Client: The target is 3-dehydroquinate dehydratase from the Terrabacteria group: MKIAIIHGPNLNMLGKRSKEHYGILTLDEICDMIIEKFPSVDFIFFQSNHEGQIIDFIQDVYVDGLVINAGAYTHTSIAIRDALEILTIPKIEVHLSNIYLREPFRHTNYIKDVVLKTFYGEKELSYLKGIQFLVEKIQEIK

The starting nanobody, numbered sequentially, is: QVQLQESGGGLVQAGGSLRLSCAASGSISDTDVVGWYRQAPGKQREFVAISSGSFRFYAGSVKGRFTISRDNAKNTVYLQMNSLEPEDTAVYYCNVQKPSGFYWGQGTQVTVSA

Backbone model:
């Protein structure tokens, strides 16, 4: 089973951002935690600050399921939304923070309607819960 | 647990070629994810190339000029860089993603002169 995990802009700076919203773990530490918790899954971790590069990756990747934390592009990118909509594989969305308790401009989510479910507001636990859900969905299809 | 060491960087004229190597202290399997990233002075680290099995993906700025490859028998990852441009000047980092963890090299400097 192969799962791609996409991180959008500024998520490469985790560990230097607000601990209240994002927790204390770096992106590498989150990736290591994911690998440890799901040793039977082959992951591809990919991070980019560039909208077009994220779109190109989505178009080219060949995996059983997809996890996306699009960062700020969650609130602004119809282009990423449309790229995700083309994929027929199971997809889920993750956020470290609770975006609905933050600035009003973060309440718009262009990704939620093209994924199976959004997991948010539990920092790194959002990933573990989201990936467990995704693994179960992939297994149901097989 | 896995240590990565890049080599093969240096100074090259525009239009030239370099081959970067990344030696791993442990085994690299065909399903392990290998990649190259770079960081230019005053910029953030950016994606260059990634590979897993038969899958290959390149940054648009290097596609057609750079080729990621590996020799699993030698536990080594390569980046062949052709038609180099001054904009390719950066420190290049190797990345390996294994079931045991997520690993980075120390980096190798590539400088492309006009």
């Amino acid at each position: 089973m192969k799962i791609a995990i996409i991180h959008g802009p500024n998520l490469n700076m985790l560990g230097k951002r607000s601990k209240e919203h994002y927790g204390i773990l770096t992106l590498d530490e989150i990736c290591d935690m994911i690998i440890e918790k799901f040793p039977s899954v082959d992951f591809i971790f990919f991070q980019s600050n560039h909208e077009g590069q994220i779109i190109d990756f989505i178009q080219d990747v060949y995996v059983d399921g997809l996890v996306i934390n699009a960062g700020a592009y969650t609130h602004t990118s119809i282009a990423i939304r449309d790229a995700l909509e083309i994929l027929t594989i199971p997809k889920i969305e993750v956020h470290l923070s609770n975006i609905y308790l933050r600035e009003p401009f973060r309440h718009t989510n262009y990704i939620k309607d093209v994924v199976l479910k959004t997991f948010y507001g539990e920092k790194e636990l959002s990933y573990l819960k989201g990936i467990q859900f995704l693994v179960e969905k992939i297994q149901e299809i097989k | 647990q896995v240590q990565l060491q890049e080599s093969g960087g240096g100074l090259v004229q525009a239009g030239g070629s370099l081959r970067l190597s990344c030696a791993a202290s442990g085994s690299i399997s065909d399903t392990d994810v290998v990649g190259w990233y770079r960081q230019a002075p005053g910029k953030q680290r950016e994606f260059v190339a990634i590979s897993s099995g038969s899958f290959r993906f390149y940054a648009g700025s290097v596609k057609g000029r750079f080729t990621i490859s590996r020799d699993n028998a030698k536990n080594t990852v390569y980046l062949q860089m052709n038609s180099l441009e001054p904009e390719d000047t950066a420190v290049y980092y190797c990345n390996v993603q294994k079931p045991s963890g997520f690993y980075w090299g120390q980096g190798t400097q590539v400088t492309v002169s006009a």

Consultant: All structures and binding changes here are computed predictions, not measurements.

Client: What about F to Y at position 57 with G to L at position 101?

Consultant: The binder's F57, in CDR2, rests against target F46, Q53, D56, F57 and D60, while G101, in CDR3, grazes target D32 and I35. The pair is predicted to destabilize the complex greatly. No reliable pose emerges, so neither swap can be singled out. The starting nanobody remains the template, the design we build on.

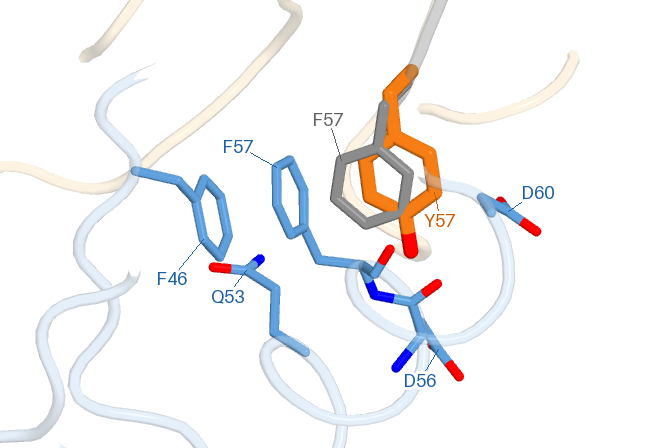
F to Y at position 57, overlaid on the template's pose, with the old side chain gray, the new orange, and target F46, Q53, D56, F57 and D60 blue. Dashes in these pictures mark polar contacts in a single prediction; the text goes by what most predictions agree on, which may be fewer bonds.

Client: And A to N at position 59 with G to R at position 101?

Consultant: A59, in CDR2, lightly brushes target Q53, as G101 does target D32 and I35. This design is inferior by the score and is set aside. Its placement is uncertain, though either site may lack room for a larger residue.

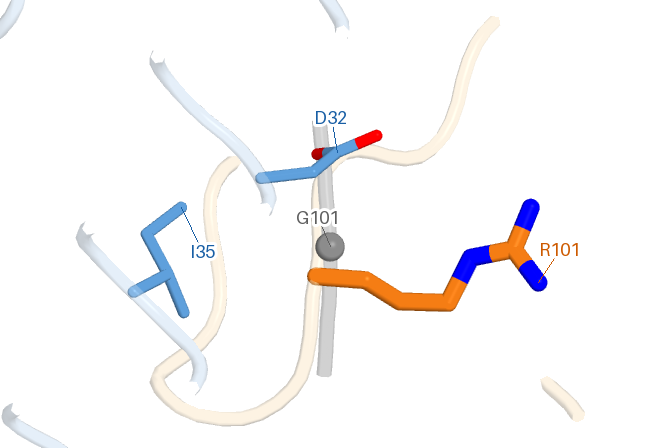
G to R at position 101, beside target D32 and I35.

Client: What does Q to R at position 97 do alone?

Consultant: Q97, in CDR3, lies against target F45 and hydrogen-bonds to its backbone. Predicted affinity decreases sharply, so Q97 stays. There is no dependable structure, but a long, charged side chain probably fits poorly against this aromatic patch.

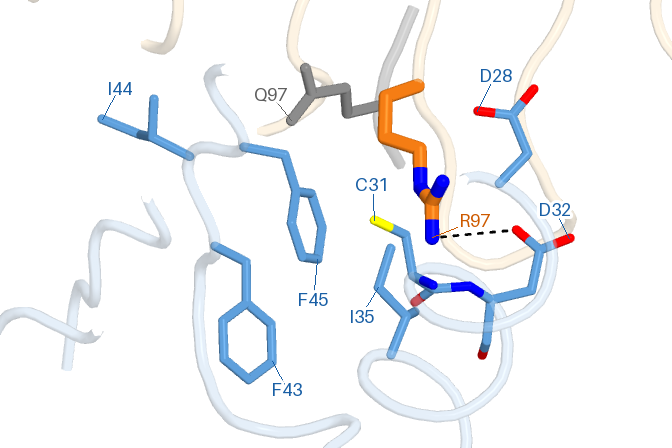
Q to R at position 97, near target I35, F43, I44 and F45.

Client: How about P to K at position 99?

Consultant: P99, in CDR3, only skims target I35. The swap is predicted to boost binding, and this design becomes the template. K99 forms a salt bridge with target D42, suggesting that a flexible, positive side chain reaches an acid that proline cannot use.

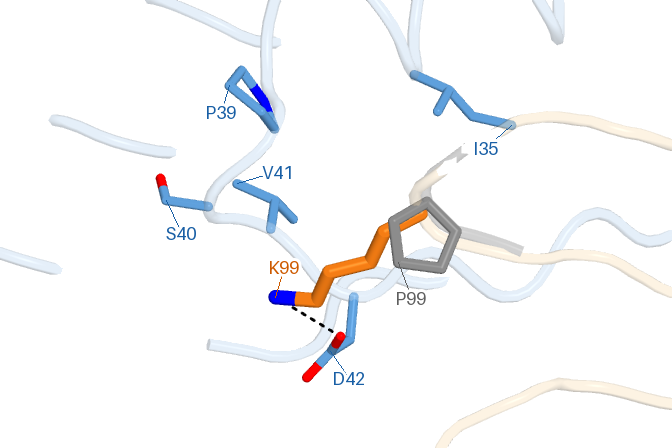
P to K at position 99, with target I35, P39, S40, V41 and D42.

Client: And S to I at position 52?

Consultant: In the template, S52 of CDR2 makes marginal contact with target K2 and I44. The modelled interface deteriorates, and the swap is dropped. The binding geometry is unresolved; isoleucine may be too bulky or too nonpolar beside the target's lysine.

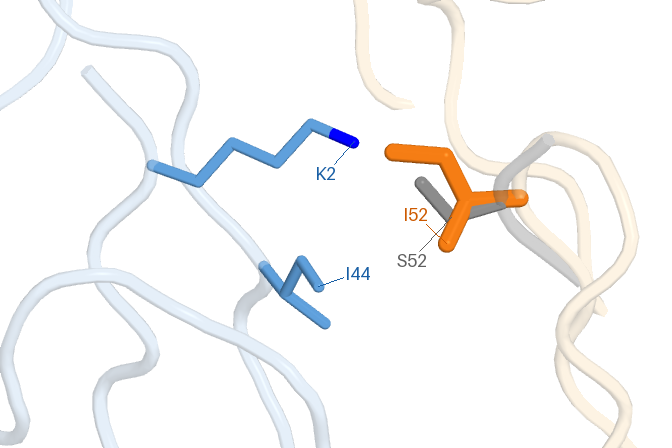
S to I at position 52, beside target K2 and I44.

Client: What happens with F to R at position 55 plus Q to W at position 97?

Consultant: F55, in CDR2, leans on target F57, D60 and V61, and Q97 has its backbone bond to target F45. The design is far inferior by the score, leaving the template unchanged. No trustworthy pose results. Lost aromatic packing or crowding by tryptophan could each be responsible.

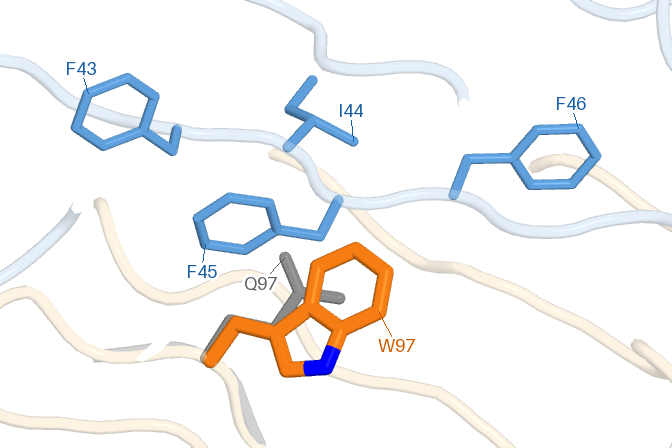
Q to W at position 97, overlaid on the template's pose near target F43, I44, F45 and F46.

Client: What about V to F at position 33?

Consultant: V33, in CDR1, sits against target I44. The swap is predicted to diminish binding severely, so valine stays. The new contacts are uncertain, but a phenyl ring plausibly overfills a space suited to a compact hydrophobic group.

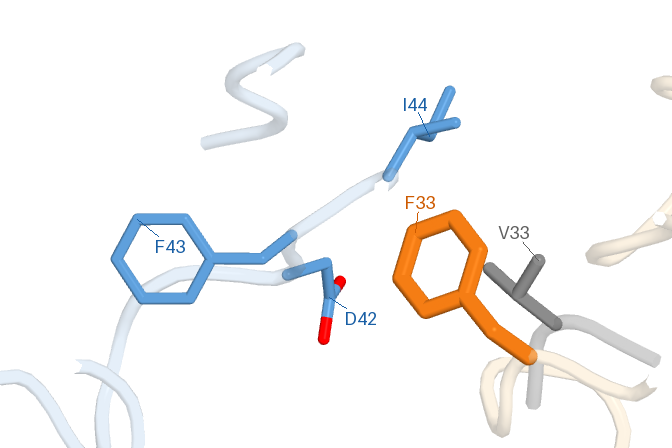
V to F at position 33, with target D42, F43 and I44.

Client: And S to D at position 100 with G to Y at position 101?

Consultant: S100, in CDR3, has no consistent target contact, and G101 just reaches target D32 and I35. Predicted affinity decreases steeply, and neither swap is kept. The complex has no clear arrangement. The loop may need glycine's small size or flexibility, although each replacement of G101 comes with another swap.

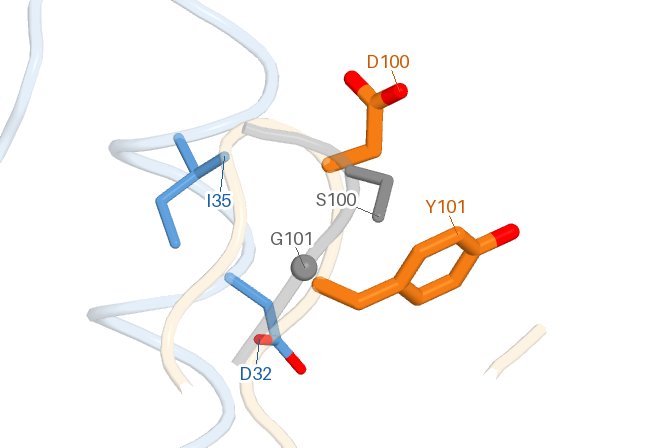
S to D at position 100 and G to Y at position 101, near target D32 and I35.

Client: How does F to V at position 55 fare with K to R at position 98?

Consultant: F55 covers target F57, D60 and V61, while K98, in CDR3, grazes target I35. The modelled interface deteriorates badly, so the template stands. With no reliable pose, I can only suggest that valine is too short to replace the ring; the arginine may contribute too.

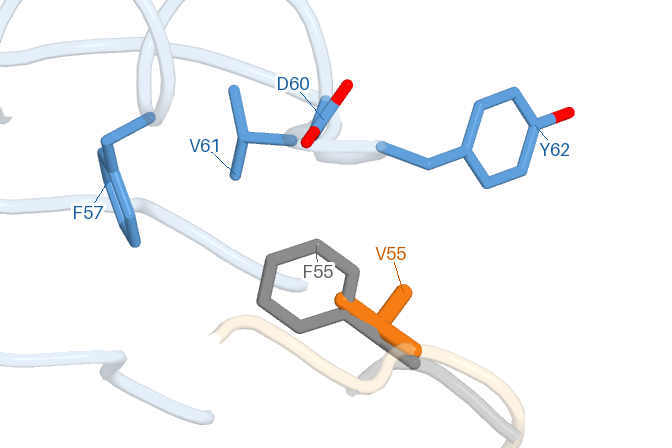
F to V at position 55, with target F57, D60, V61 and Y62.

Client: What about S to R at position 52 and F to L at position 57?

Consultant: S52 brushes target K2 and I44, and the binder's F57 spans target F46, Q53, D56, F57 and D60. The pair is predicted to destabilize the complex and is discarded. R52 meets target I44 and hydrogen-bonds to the Y62 backbone, but brings positive charge close to K2. L57 no longer reaches target Q53 or D60. Elsewhere, binder F47 loses target Q53, and binder F102 loses target D28 and D32. Repulsion and reduced packing probably both matter.

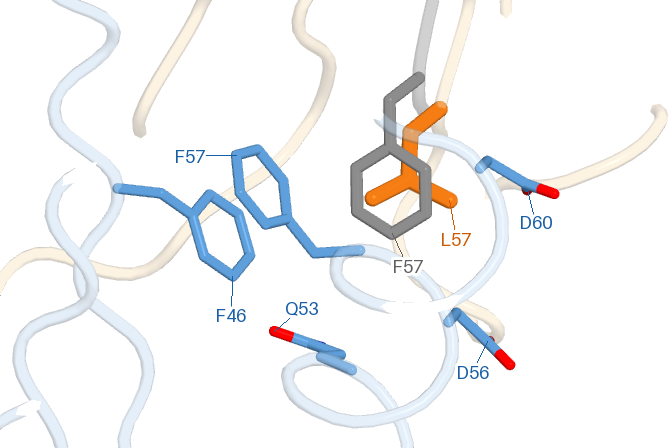
F to L at position 57, among target F46, Q53, D56, F57 and D60.

Client: And S to T at position 52?

Consultant: Again we start from serine's faint contact with target K2 and I44. Predicted affinity increases, and T52 joins the template. It now nestles against I44. Threonine likely gains from its extra methyl while staying small and keeping a hydroxyl, unlike isoleucine or arginine.

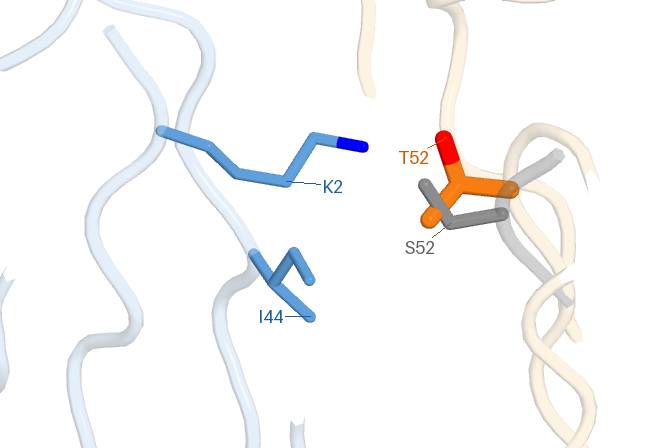
S to T at position 52, beside target K2 and I44.

Client: What comes of V to G at position 33 with K to F at position 99?

Consultant: V33 touches target I44, and K99 pairs with target D42. This is predicted to diminish binding greatly, so both residues stay. The nanobody cannot be placed with confidence. Glycine has no side chain to pack and phenylalanine has no charge, so either loss could explain it.

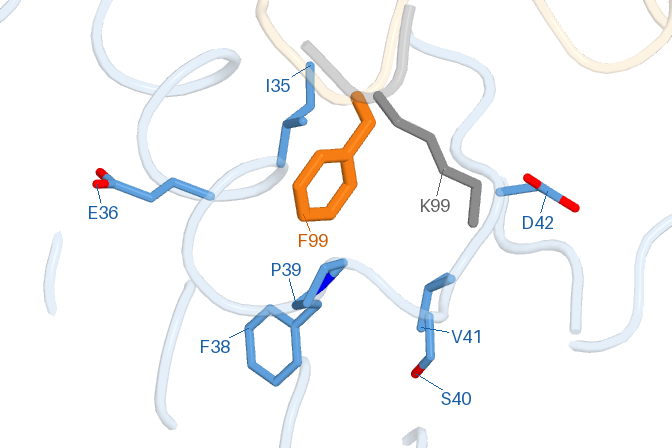
K to F at position 99, overlaid on the template's pose near target P39, S40, V41 and D42.

Client: How about T to N at position 31 with Q to V at position 97?

Consultant: T31, in CDR1, makes no lasting contact, while Q97 rests on target F45 and bonds to its backbone. The design is superior by the score and becomes the template. V97 keeps the packing without the bond, and N31 skims target K2 and D42. Binder T52 gains a hydrogen bond to K2, and binder F102 picks up target I35 but loses its backbone bond to target D32. Compact valine may suit this hydrophobic spot better than arginine or tryptophan, but the credit cannot be divided between the swaps.

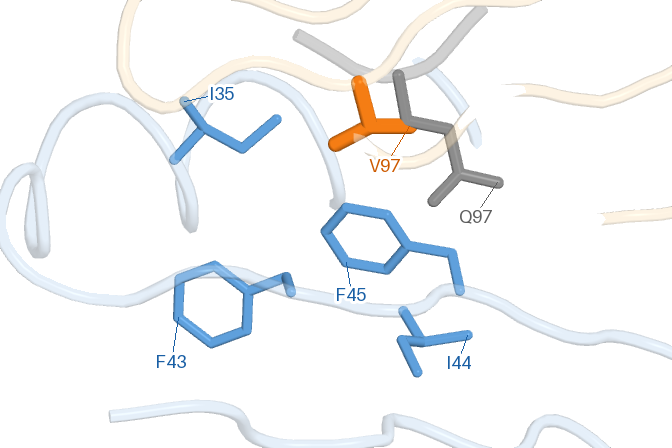
Q to V at position 97, with target I35, F43, I44 and F45.

Client: And T to L at position 52 with F to H at position 57?

Consultant: T52 bonds to target K2 and touches I44; the binder's F57 lies across target F46, Q53, D56, F57 and D60. The pair is predicted to destabilize the complex strongly and is not retained. No convincing pose appears. Leucine lacks the hydroxyl, and histidine offers a smaller, more polar ring, so both are plausible causes.

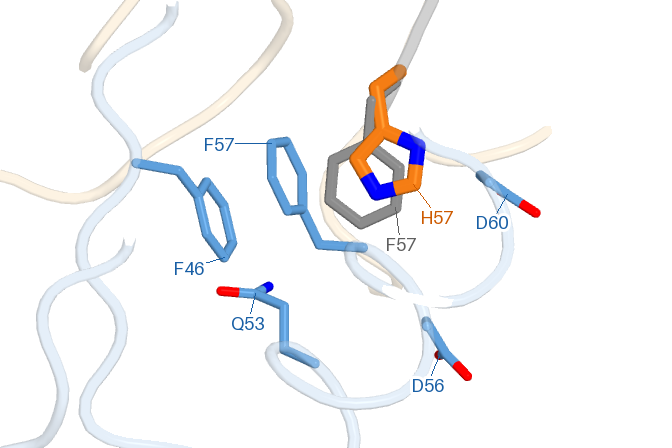
F to H at position 57, overlaid on the template's pose among target F46, Q53, D56, F57 and D60.

Client: What about T to S at position 52 with K to P at position 99, restoring both starting residues?

Consultant: T52 engages target K2 and I44, while K99 runs along target S40, V41 and D42 and makes its salt bridge. Predicted affinity decreases markedly, and the template holds. S52 still bonds to K2 but loses I44, and P99 merely grazes target I35 and P39. Binder F102 regains its backbone bond to target D32, apparently too little to offset the lost packing and charge pair.

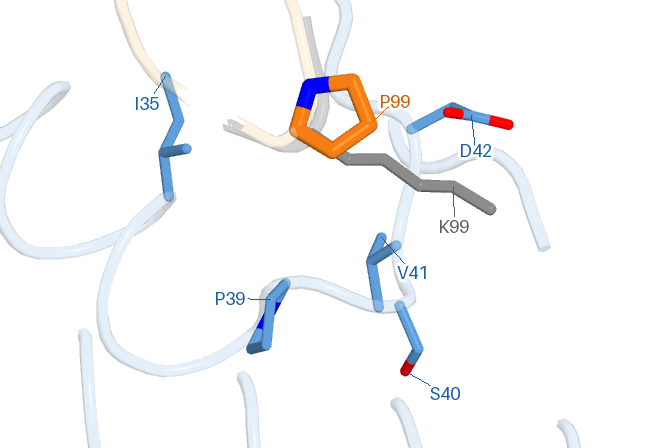
K to P at position 99, with target I35, P39, S40, V41 and D42.

Client: And N to D at position 31 with K to D at position 99?

Consultant: N31 lightly touches target K2 and D42, the acid that K99 pairs with. The design is far inferior by the score and is dropped. Its contacts cannot be trusted, but replacing a salt bridge with two negative charges near D42 would be expected to cause repulsion.

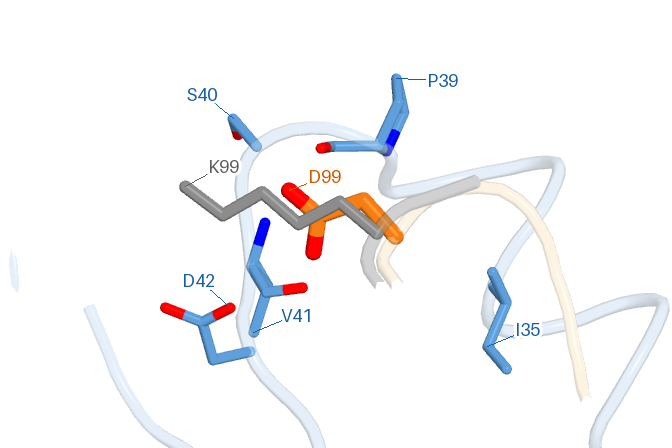
K to D at position 99, overlaid on the template's pose near target S40, V41 and D42.

Client: How does S to G at position 100 fare with F to Y at position 102?

Consultant: S100 now brushes target I35, and F102, also in CDR3, sits on target D28, C31, I35 and F45. The modelled interface improves, and both swaps enter the template. G100 skims target I35 and P39. Y102 contacts target D28, C31, D32 and F45 and hydrogen-bonds to D28, while the binder's framework W104 loses its own bond to that acid. The binder's D32 also comes close to the like-charged target D42. Tyrosine's hydroxyl may outweigh those costs, though glycine's flexibility could also help.

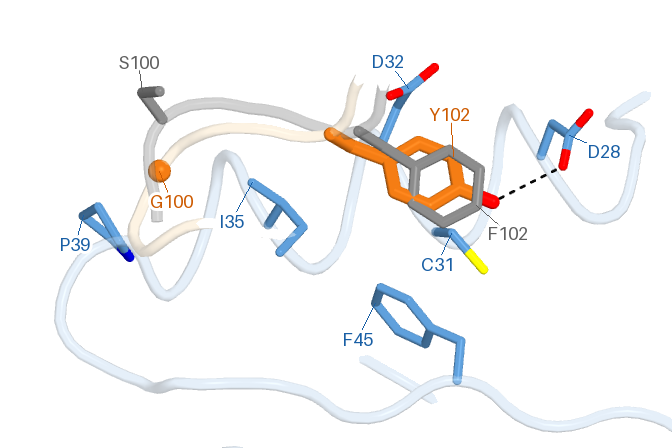
S to G at position 100 and F to Y at position 102, with target D28, C31, D32, I35, P39 and F45.

Client: What does F to R at position 55 do alone?

Consultant: F55 still lies against target F57, D60 and V61. The swap is predicted to diminish binding, so phenylalanine stays. R55 forms a salt bridge with target D60 and bonds to its backbone, but the ring's packing disappears, as do the bonds from binder N31 and T52 to target K2. A new charge pair seems a poor trade for hydrophobic contact here.

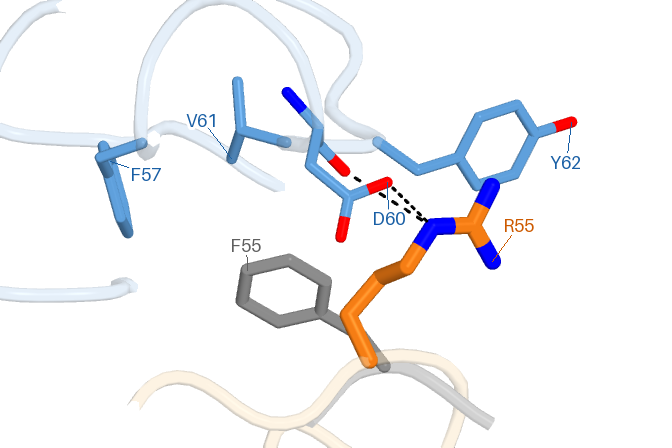
F to R at position 55, with target F57, D60, V61 and Y62.

Client: Which design comes out best overall?

Consultant: The one carrying N31, T52, V97, K99, G100 and Y102. It is far superior to the start by the score, and its interface is predicted with confidence: QVQLQESGGGLVQAGGSLRLSCAASGSISDNDVVGWYRQAPGKQREFVAISTGSFRFYAGSVKGRFTISRDNAKNTVYLQMNSLEPEDTAVYYCNVVKKGGYYWGQGTQVTVSA

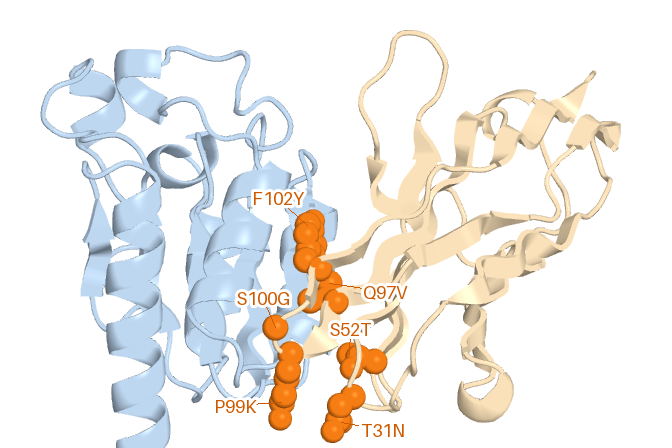
The whole final complex, with the target pale blue, the binder pale orange and side chains that differ from the start as orange spheres.

Client: So what does this target want from a binder?

Consultant: The predictions favor phenylalanines at binder positions 55 and 57, covering the target patch around F46, F57 and V61. They favor compact residues against the target's strand: V33 on I44, V97 on F43 and F45, and T52 touching I44 while bonding to K2. Around these, they favor partners for the target's acids: K99 for D42, and Y102 and framework R45 for D28.

They disfavor bulky residues at binder positions 33, 52 and 97, and arginine in place of F55. Losing the positive charge at 99, or replacing binder F57 or G101, also looks unfavorable, though those losses all come from paired swaps.